# Binder edits at the surface of an aldehyde-activating protein

The target was an aldehyde-activating protein from Pseudomonadota.

Target sequence: MSKLKGGCMCGDIRFDCSDEPNVTAVCHCPDCQKLCGTAFSIVVGINSDSLVVDGEPNVFETVGQSGQAVERNFCGKCGSPLYSVVHSMPGTTFLKAGTLDDTSWLDPTIEFFCETAQPWMQKADNRVKFPLMPE

Starting minibinder: SEELKEVIREMMRFIRENAGDPELMTLAANELSKLGGLSSEEMFRIIKKHVPSMSDESVDELVRILDRLLEVSGSLNPFFAVLAAMQGAQF

Structure prediction before any mutation:
């Protein structure tokens, strides 16, 4: 029974992941802030082979700081960002946690791009934090 | 925890010093995450399968670090996080 079900705001796109998450993290990078329209994103890494998608997301492709493509999947009707296929992390897809039906289990223990975190955000002391600007 | 942070630092040092391809290590981590209750020998085999260029000594060291990670945190999730971080992955 899958615990990772979700979709966009309008319901046109639904997804279901049968595997356990590989990572749950907060990302403070500027692209995440712009994509989600918030101070940060929360991403849930999963095995791409375990993801089933009903509906047809639109894709916005960028080249990340790694030099590899990032395919950002979103609903073309309602705009909801759904998940990213990150080519520098082959075999892994990153779900946007806000699209999950059940978020009660979320407990991010890792933060990425802390150097670009908004300074007015309250800091969590119990997480592993990476500064993670390219060298 | 301080113990977890120490394991993470050791892991980052290992990855930096063992000029492996982090994308190949990610594939290994994907297979490791699908399997529960892995022995050190099973982890060695999976890592060697995906990163055959890594010396047996380096694979042994990585397995030792992963064993410590499992002891401290109960999960290989931080291994994924380190790989993402060192590649500058964006989401």
């Amino acid at each position: 029974m899958s615990k990772l079900k979700g979709g966009c705001m309008c319901g046109d796109i639904r997804f279901d992941c049968s595997d356990e998450p590989n990572v749950t993290a907060v990302c403070h990078c500027p692209d995440c802030q712009k994509l989600c329209g918030t101070a940060f994103s929360i991403v849930v890494g999963i095995n791409s082979d375990s993801l089933v998608v009903d509906g047809e997301p639109n894709v916005f492709e960028t080249v990340g700081q790694s030099g590899q493509a990032v395919e950002r999947n979103f609903c073309g009707k309602c705009g909801s960002p759904l998940y990213s296929v990150v080519h520098s992390m082959p075999g892994t897809t990153f779900l946007k946690a806000g699209t999950l039906d059940d978020t009660s289990w979320l407990d991010p223990t890792i933060e990425f791009f802390c150097e670009t975190a908004q300074p007015w955000m309250q800091k969590a002391d119990n997480r592993v934090k990476f500064p993670l600007m390219p060298e | 925890s301080e113990e977890l942070k120490e394991v993470i630092r050791e892991m980052m040092r290992f990855i930096r010093e063992n000029a492996g391809d982090p994308e190949l290590m990610t594939l290994a981590a994907n297979e490791l995450s699908k399997l529960g209750g892995l022995s050190s020998e099973e982890m060695f085999r999976i890592i060697k399968k995906h990163v055959p260029s890594m010396s047996d000594e380096s694979v042994d060291e990585l397995v030792r670090i992963l064993d410590r990670l499992l002891e401290v945190s109960g999960s290989l999730n931080p291994f994924f996080a380190v790989l993402a971080a060192m590649q500058g992955a964006q989401f």

Every structure and outcome described here was computed, not measured.

## The binder's fifth and second helices

Round 1 combined p.Ala81Leu and p.Met86Leu in the binder's fifth helix. Ala81 lay against target Ile110 and Phe112, while Met86 grazed target Leu132. The pair was predicted to be severely damaging and was dropped. No reliable binding arrangement emerged, possibly because leucine was too large for the space at 81.

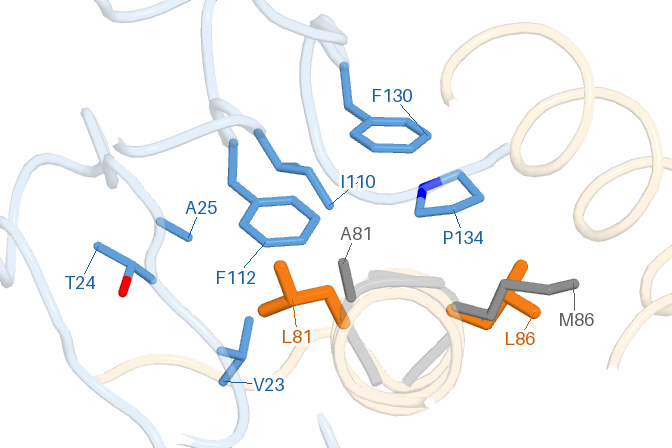
Edits p.Ala81Leu and p.Met86Leu near target Ile110, Phe112 and Phe130, with old side chains gray, new ones orange and target residues blue. Throughout, dashed lines are the polar contacts of just the one model drawn; only those that persist from model to model count as bonds in the text.

Round 2 introduced p.Thr26Val, in the second helix beside target Met89 and Pro90, and p.Asn77Gln, in the fifth beside target Asn22 and Val23. This variant outperformed the start in silico and became the working design. Both positions kept their neighbours, and Gln77 added a hydrogen bond to the target's Thr24 backbone. Glutamine's reach and valine's nonpolar surface may each have contributed.

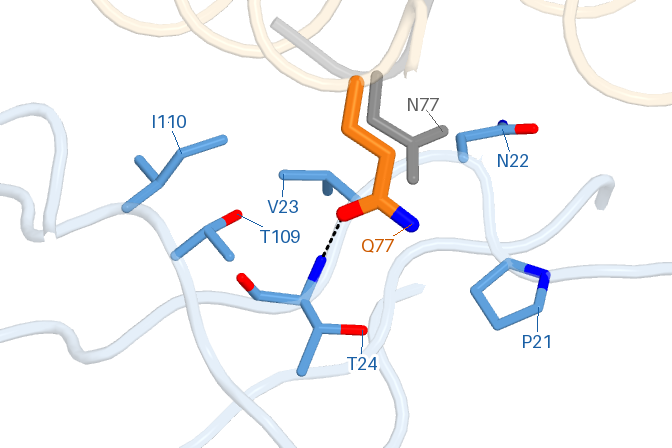
Edit p.Asn77Gln with target Asn22, Val23 and Thr24.

In round 3, p.Glu23Gln altered a second-helix residue touching target Pro90, and p.Leu83Asp a fifth-helix residue brushing target Met89. Predicted binding diminished sharply, and neither was kept. Gln23 hydrogen-bonded to the target's His87 backbone, but Asp83 found no stable partner. A charged, poor helix former may have been ill suited beside methionine.

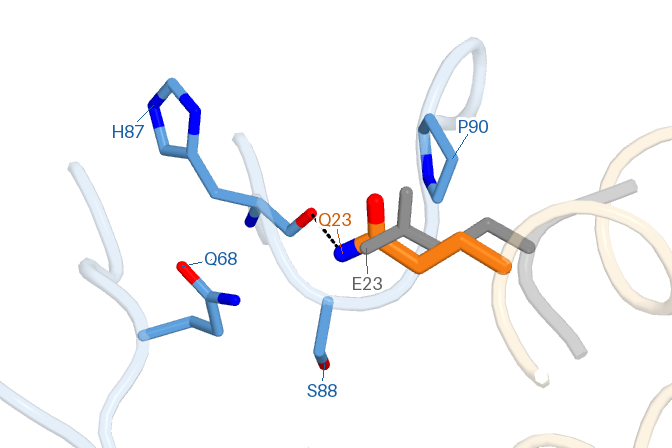
Edit p.Glu23Gln with target His87, Ser88 and Pro90.

Round 4 paired p.Asn30Asp with p.Ala89Pro. Binder Asn30 hydrogen-bonded to target Asn22, Thr92 and the Pro90 backbone; Ala89, in the binder's terminal loop, touched target Met89. The edits were expected to hurt and were set aside. Pro89 reached target Cys29, Gln65 and Phe113, but Asp30 lost its hydrogen bonds, plausibly because aspartate cannot donate to a backbone carbonyl.

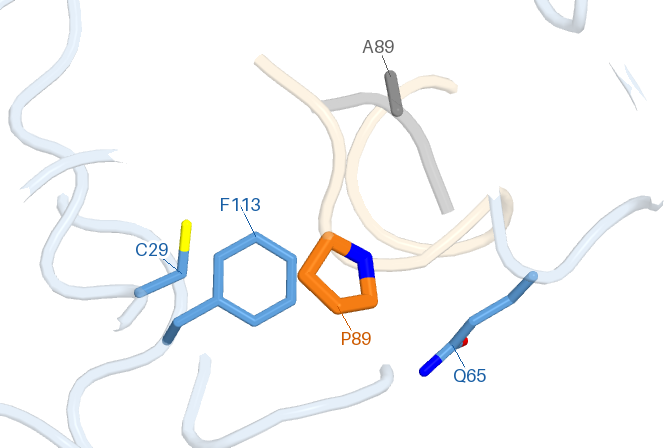
Edit p.Ala89Pro with target Cys29, Gln65 and Phe113, the old binder overlaid on the new pose.

Round 5 tested p.Ala81Asp and p.Gln87Leu. Ala81 sat among target Ile110, Phe112 and Phe130, and fifth-helix Gln87 touched target Met89 and hydrogen-bonded to the Ser88 backbone. The combination was predicted to be highly damaging and was discarded. It gave no dependable complex; burying a charge and removing a hydrogen-bonding amide were both plausible causes.

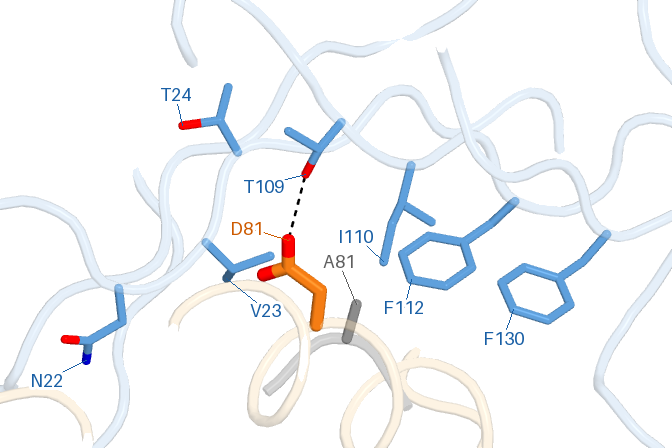
Edit p.Ala81Asp with target Ile110, Phe112 and Phe130.

## Around the target's aromatic residues and Met89

Round 6 brought p.Ile8Val, in the first helix, and p.Leu83Glu. The old residues lightly touched target Val128 and Met89, respectively. The variant underperformed in silico, leaving the working design unchanged. Val8 met target Phe130 and Glu83 still skimmed Met89, but binder Leu27 and Asn30 lost hold of target Pro90. An acid at 83 may again have unsettled this region.

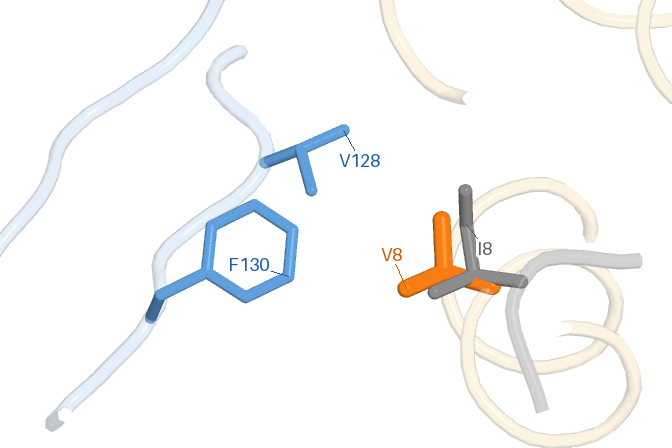
Edit p.Ile8Val with target Val128 and Phe130.

In round 7, p.Ala84Leu enlarged a fifth-helix residue facing target Met89 and Phe112, while p.Gln87Phe replaced the amide bonded to the target's Ser88 backbone. Together they were predicted to diminish binding and were rejected. Leu84 additionally reached target Phe94, but Phe87 lost the hydrogen bond and binder Ala81 left target Phe130. The added bulk may have disturbed the helix's seating.

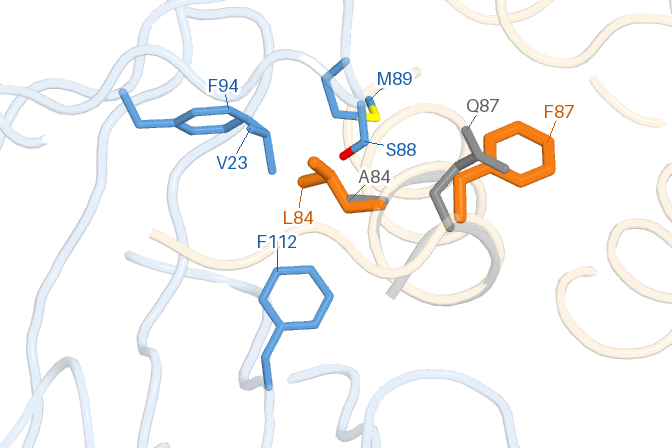
Edits p.Ala84Leu and p.Gln87Phe with target Ser88, Met89, Phe94 and Phe112.

Round 8 applied p.Asn30Gln, at the residue bridging target Asn22, Pro90 and Thr92, and p.Leu83Pro, at the edge of target Met89. They were expected to hurt considerably and were abandoned. Gln30 bonded to Thr92 and, through its backbone, Asn22, but no longer to Pro90. Pro83 had no lasting contact and probably distorted its helix, consistent with binder Gln87 losing its target contacts.

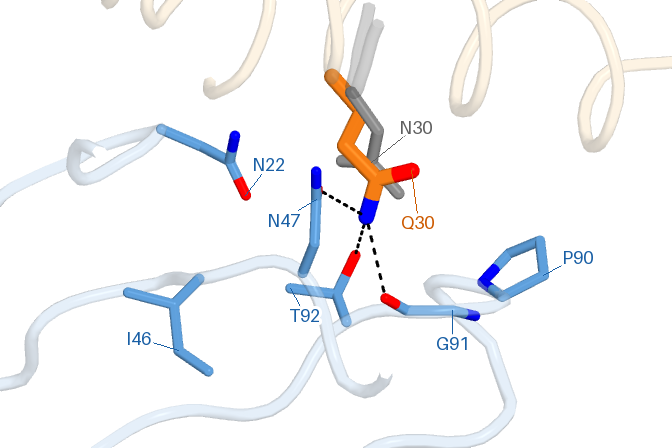
Edit p.Asn30Gln with target Asn22, Pro90 and Thr92.

Round 9 combined p.Lys34Met, in the second helix beside target Asn47, with p.Phe91Leu. The binder's terminal Phe91 nestled among target Cys27, Val43, Phe94 and Phe112. This variant underperformed in silico and was not retained. Met34 still touched Asn47, and Leu91 kept backbone hydrogen bonds to target Ser84 and Lys96 but missed Cys27, suggesting that it underfilled the pocket.

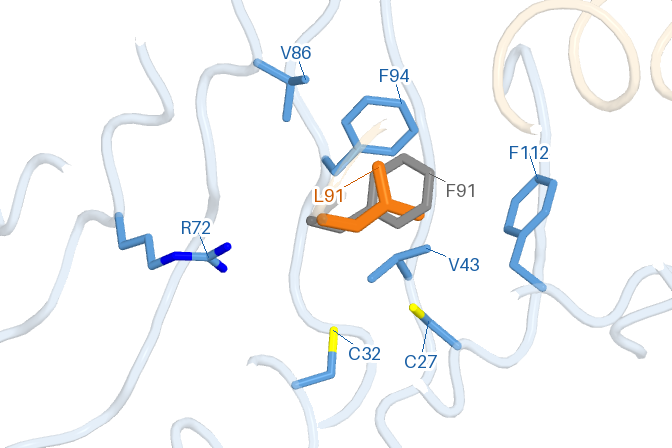
Edit p.Phe91Leu with target Cys27, Val43, Phe94 and Phe112.

Round 10 tried p.Pro78Tyr and p.Gln87Asn. Fifth-helix Pro78 only grazed target Ile110; Gln87 touched target Met89 and bonded to the Ser88 backbone. The pair was predicted to boost binding and entered the working design. Tyr78 lay against target Ile110 and Val128 and hydrogen-bonded to Thr109, while Asn87 preserved the Ser88 bond. Tyrosine's ring and hydroxyl plausibly suited this mixed surface, although Gln77 lost its bond to target Thr24.

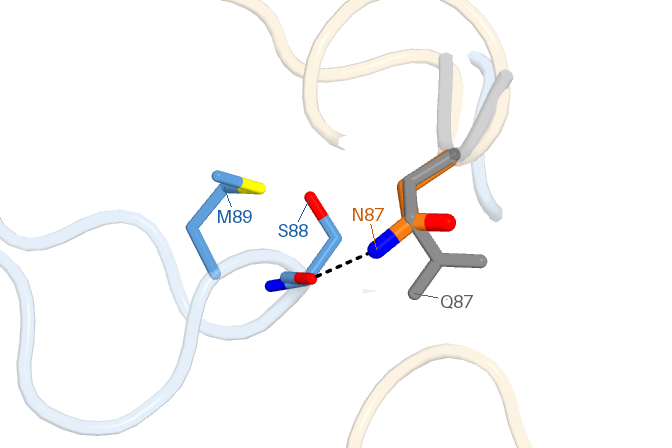
Edit p.Gln87Asn with target Ser88 and Met89.

In round 11, p.Leu27Met changed a second-helix contact with target Pro90, and p.Ala81Val the residue among target Ile110, Phe112 and Phe130. Predicted binding diminished greatly, so both were dropped. Met27 made no steady contact. Val81 added target Val23, but binder Val82, Leu83 and Ala84 each lost contacts, as though the branched side chain had pushed the helix aside.

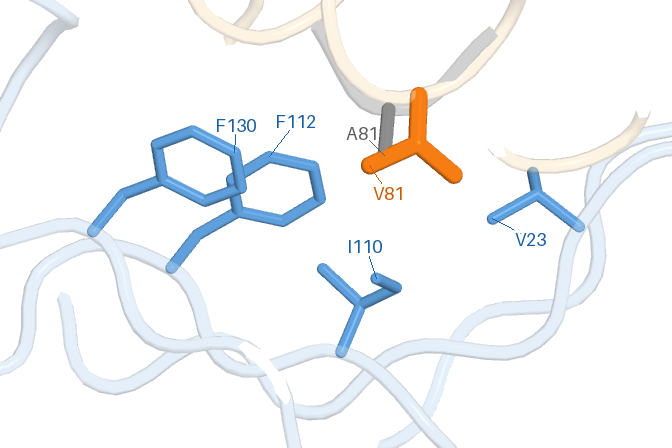
Edit p.Ala81Val with target Val23, Ile110, Phe112 and Phe130.

## The terminal loop and the polar contacts

Round 12 joined p.Asn87Ser, at the residue bonded to the target's Ser88 backbone, with p.Ala89Leu, where alanine skimmed target Val86, Ser88, Met89 and Phe113. The result was predicted to be strongly damaging and was discarded. Leu89 rested against target Met89, but Ser87 lost the hydrogen bond, perhaps being too short.

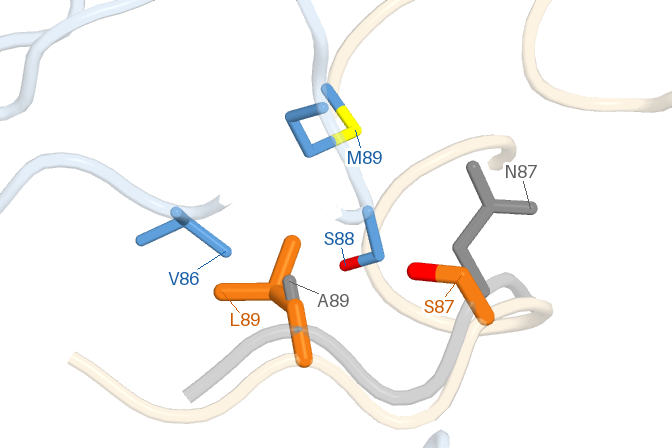
Edits p.Ala89Leu and p.Asn87Ser with target Val86, Ser88 and Met89.

Round 13 introduced p.Ala89Arg and p.Phe91Lys, replacing the loop's lightly touching alanine and the ring beside target Cys27, Val43, Phe94 and Phe112. These were expected to hurt badly and were not adopted. Arg89 merely brushed target Gln65 and Pro134. Lys91 lost even the backbone hydrogen bonds, probably because its charge was incompatible with the nonpolar pocket.

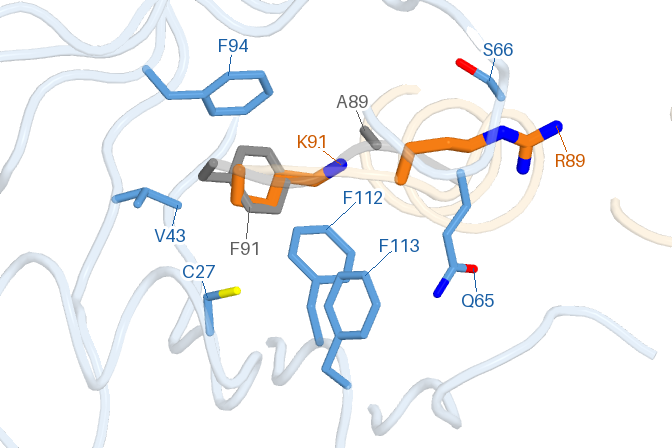
Edits p.Phe91Lys and p.Ala89Arg with target Cys27, Val43, Phe94 and Phe112.

Round 14 revisited p.Glu23Gln alongside p.Phe80His. Glu23 now hydrogen-bonded to target Gln68 and touched Pro90; fifth-helix Phe80 lay against target Asn22 and Val23. The pair was predicted to be advantageous and was carried forward. Gln23 exchanged Gln68 for contact with Ser88, while His80 kept its neighbours and hydrogen-bonded to Asn22, suggesting that a polar ring suited this site. Binder Lys34 gained a salt bridge to target Asp19, and Gln77 regained its Thr24 bond. In hindsight, Asp83 was the likelier liability in round 3.

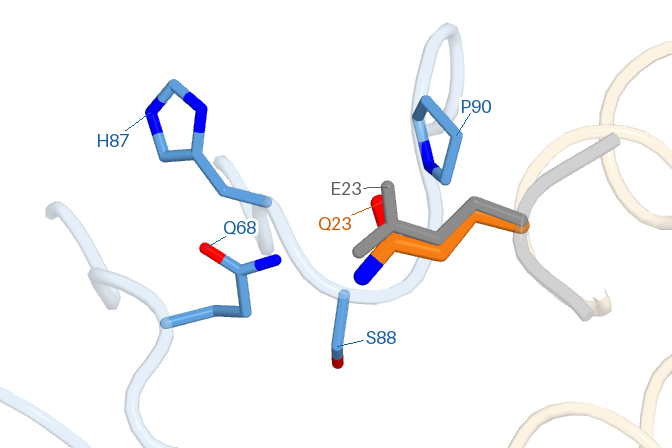
Edit p.Glu23Gln with target Gln68, Ser88 and Pro90.

Round 15 tested p.Ser33Asn, at a second-helix residue hydrogen-bonded to target Asn22, and p.Met43Lys, at a third-helix position without steady target contact. They were predicted to be tolerated, with no clear gain, and the working design stood. Asn33 kept its bond and added one to the target's Pro21 backbone, while Lys43 remained unengaged. The contacts did not explain the absence of benefit.

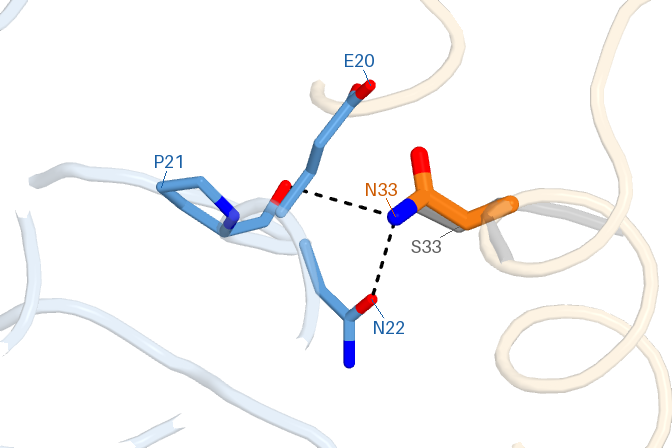
Edit p.Ser33Asn with target Pro21 and Asn22.

In round 16, p.Lys34Glu reversed the charge paired with target Asp19, and p.Ala84Glu placed an acid where alanine faced target Met89 and Phe112. The variant underperformed by a wide margin in silico and was rejected. The binder shifted, the salt bridge disappeared, and Glu84 left Phe112 and hydrogen-bonded to target Ser88. Charge repulsion at 34 and the cost of burying glutamate may both have mattered.

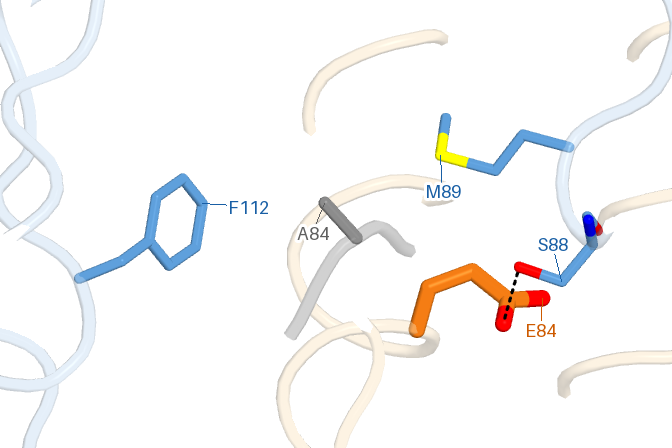
Edit p.Ala84Glu with target Ser88, Met89 and Phe112.

Round 17 combined p.Arg9Met, at a first-helix position lacking stable target contact, with p.Ala89Lys, at the alanine skimming target Val86, Ser88, Met89 and Phe113. They were predicted to diminish binding substantially and were dropped. Met9 stayed unengaged and Lys89 reached target Met133, but the binder's Lys34 salt bridge and Asn87 hydrogen bond vanished. A long side chain at 89 may have displaced the loop.

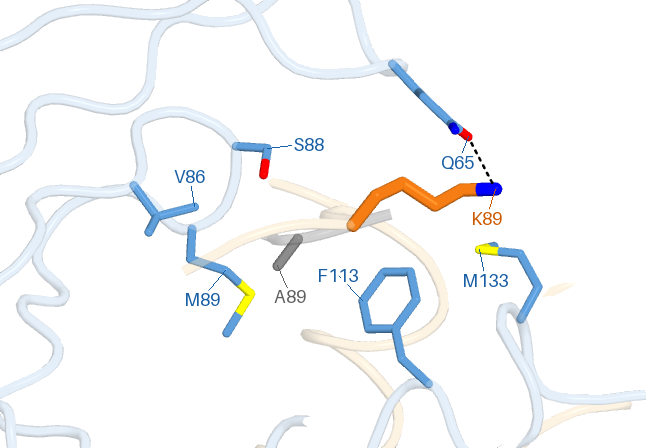
Edit p.Ala89Lys with target Ser88, Met89, Phe113 and Met133.

## The assembled interface

The best design came from round 14 and carried p.Glu23Gln, p.Thr26Val, p.Asn77Gln, p.Pro78Tyr, p.Phe80His and p.Gln87Asn. It far outperformed the start in silico, with a confidently predicted interface.

Final sequence: SEELKEVIREMMRFIRENAGDPQLMVLAANELSKLGGLSSEEMFRIIKKHVPSMSDESVDELVRILDRLLEVSGSLQYFHAVLAAMNGAQF

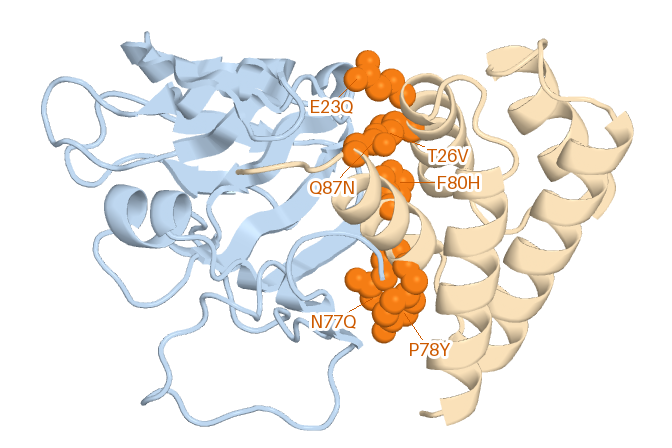
The final complex, with the target pale blue, the binder pale orange and side chains differing from the start as orange spheres.

Because edits came in pairs, individual preferences remained inferences. The predictions favored a close nonpolar fit: binder Phe91 in the target's Cys27, Val43, Phe94 and Phe112 pocket, small alanines at 81 and 84 against Phe112, and binder Val26, Leu27 and Leu83 over target Met89 and Pro90. Binder Leu4, Ile8 and Met12 covered target Val128 and Phe130.

Around this core, they favored fitted polar groups: binder Asn30 and His80 toward target Asn22, Gln77 toward the Thr24 backbone, Tyr78 toward Thr109, Gln23 and Asn87 beside Ser88, and a positive Lys34 opposite Asp19. They disfavored variants that enlarged binder Ala81, Ala84 or Ala89, put acids or proline at 83, reversed the charge at 34, or replaced Asn30 or Phe91, even when new contacts appeared.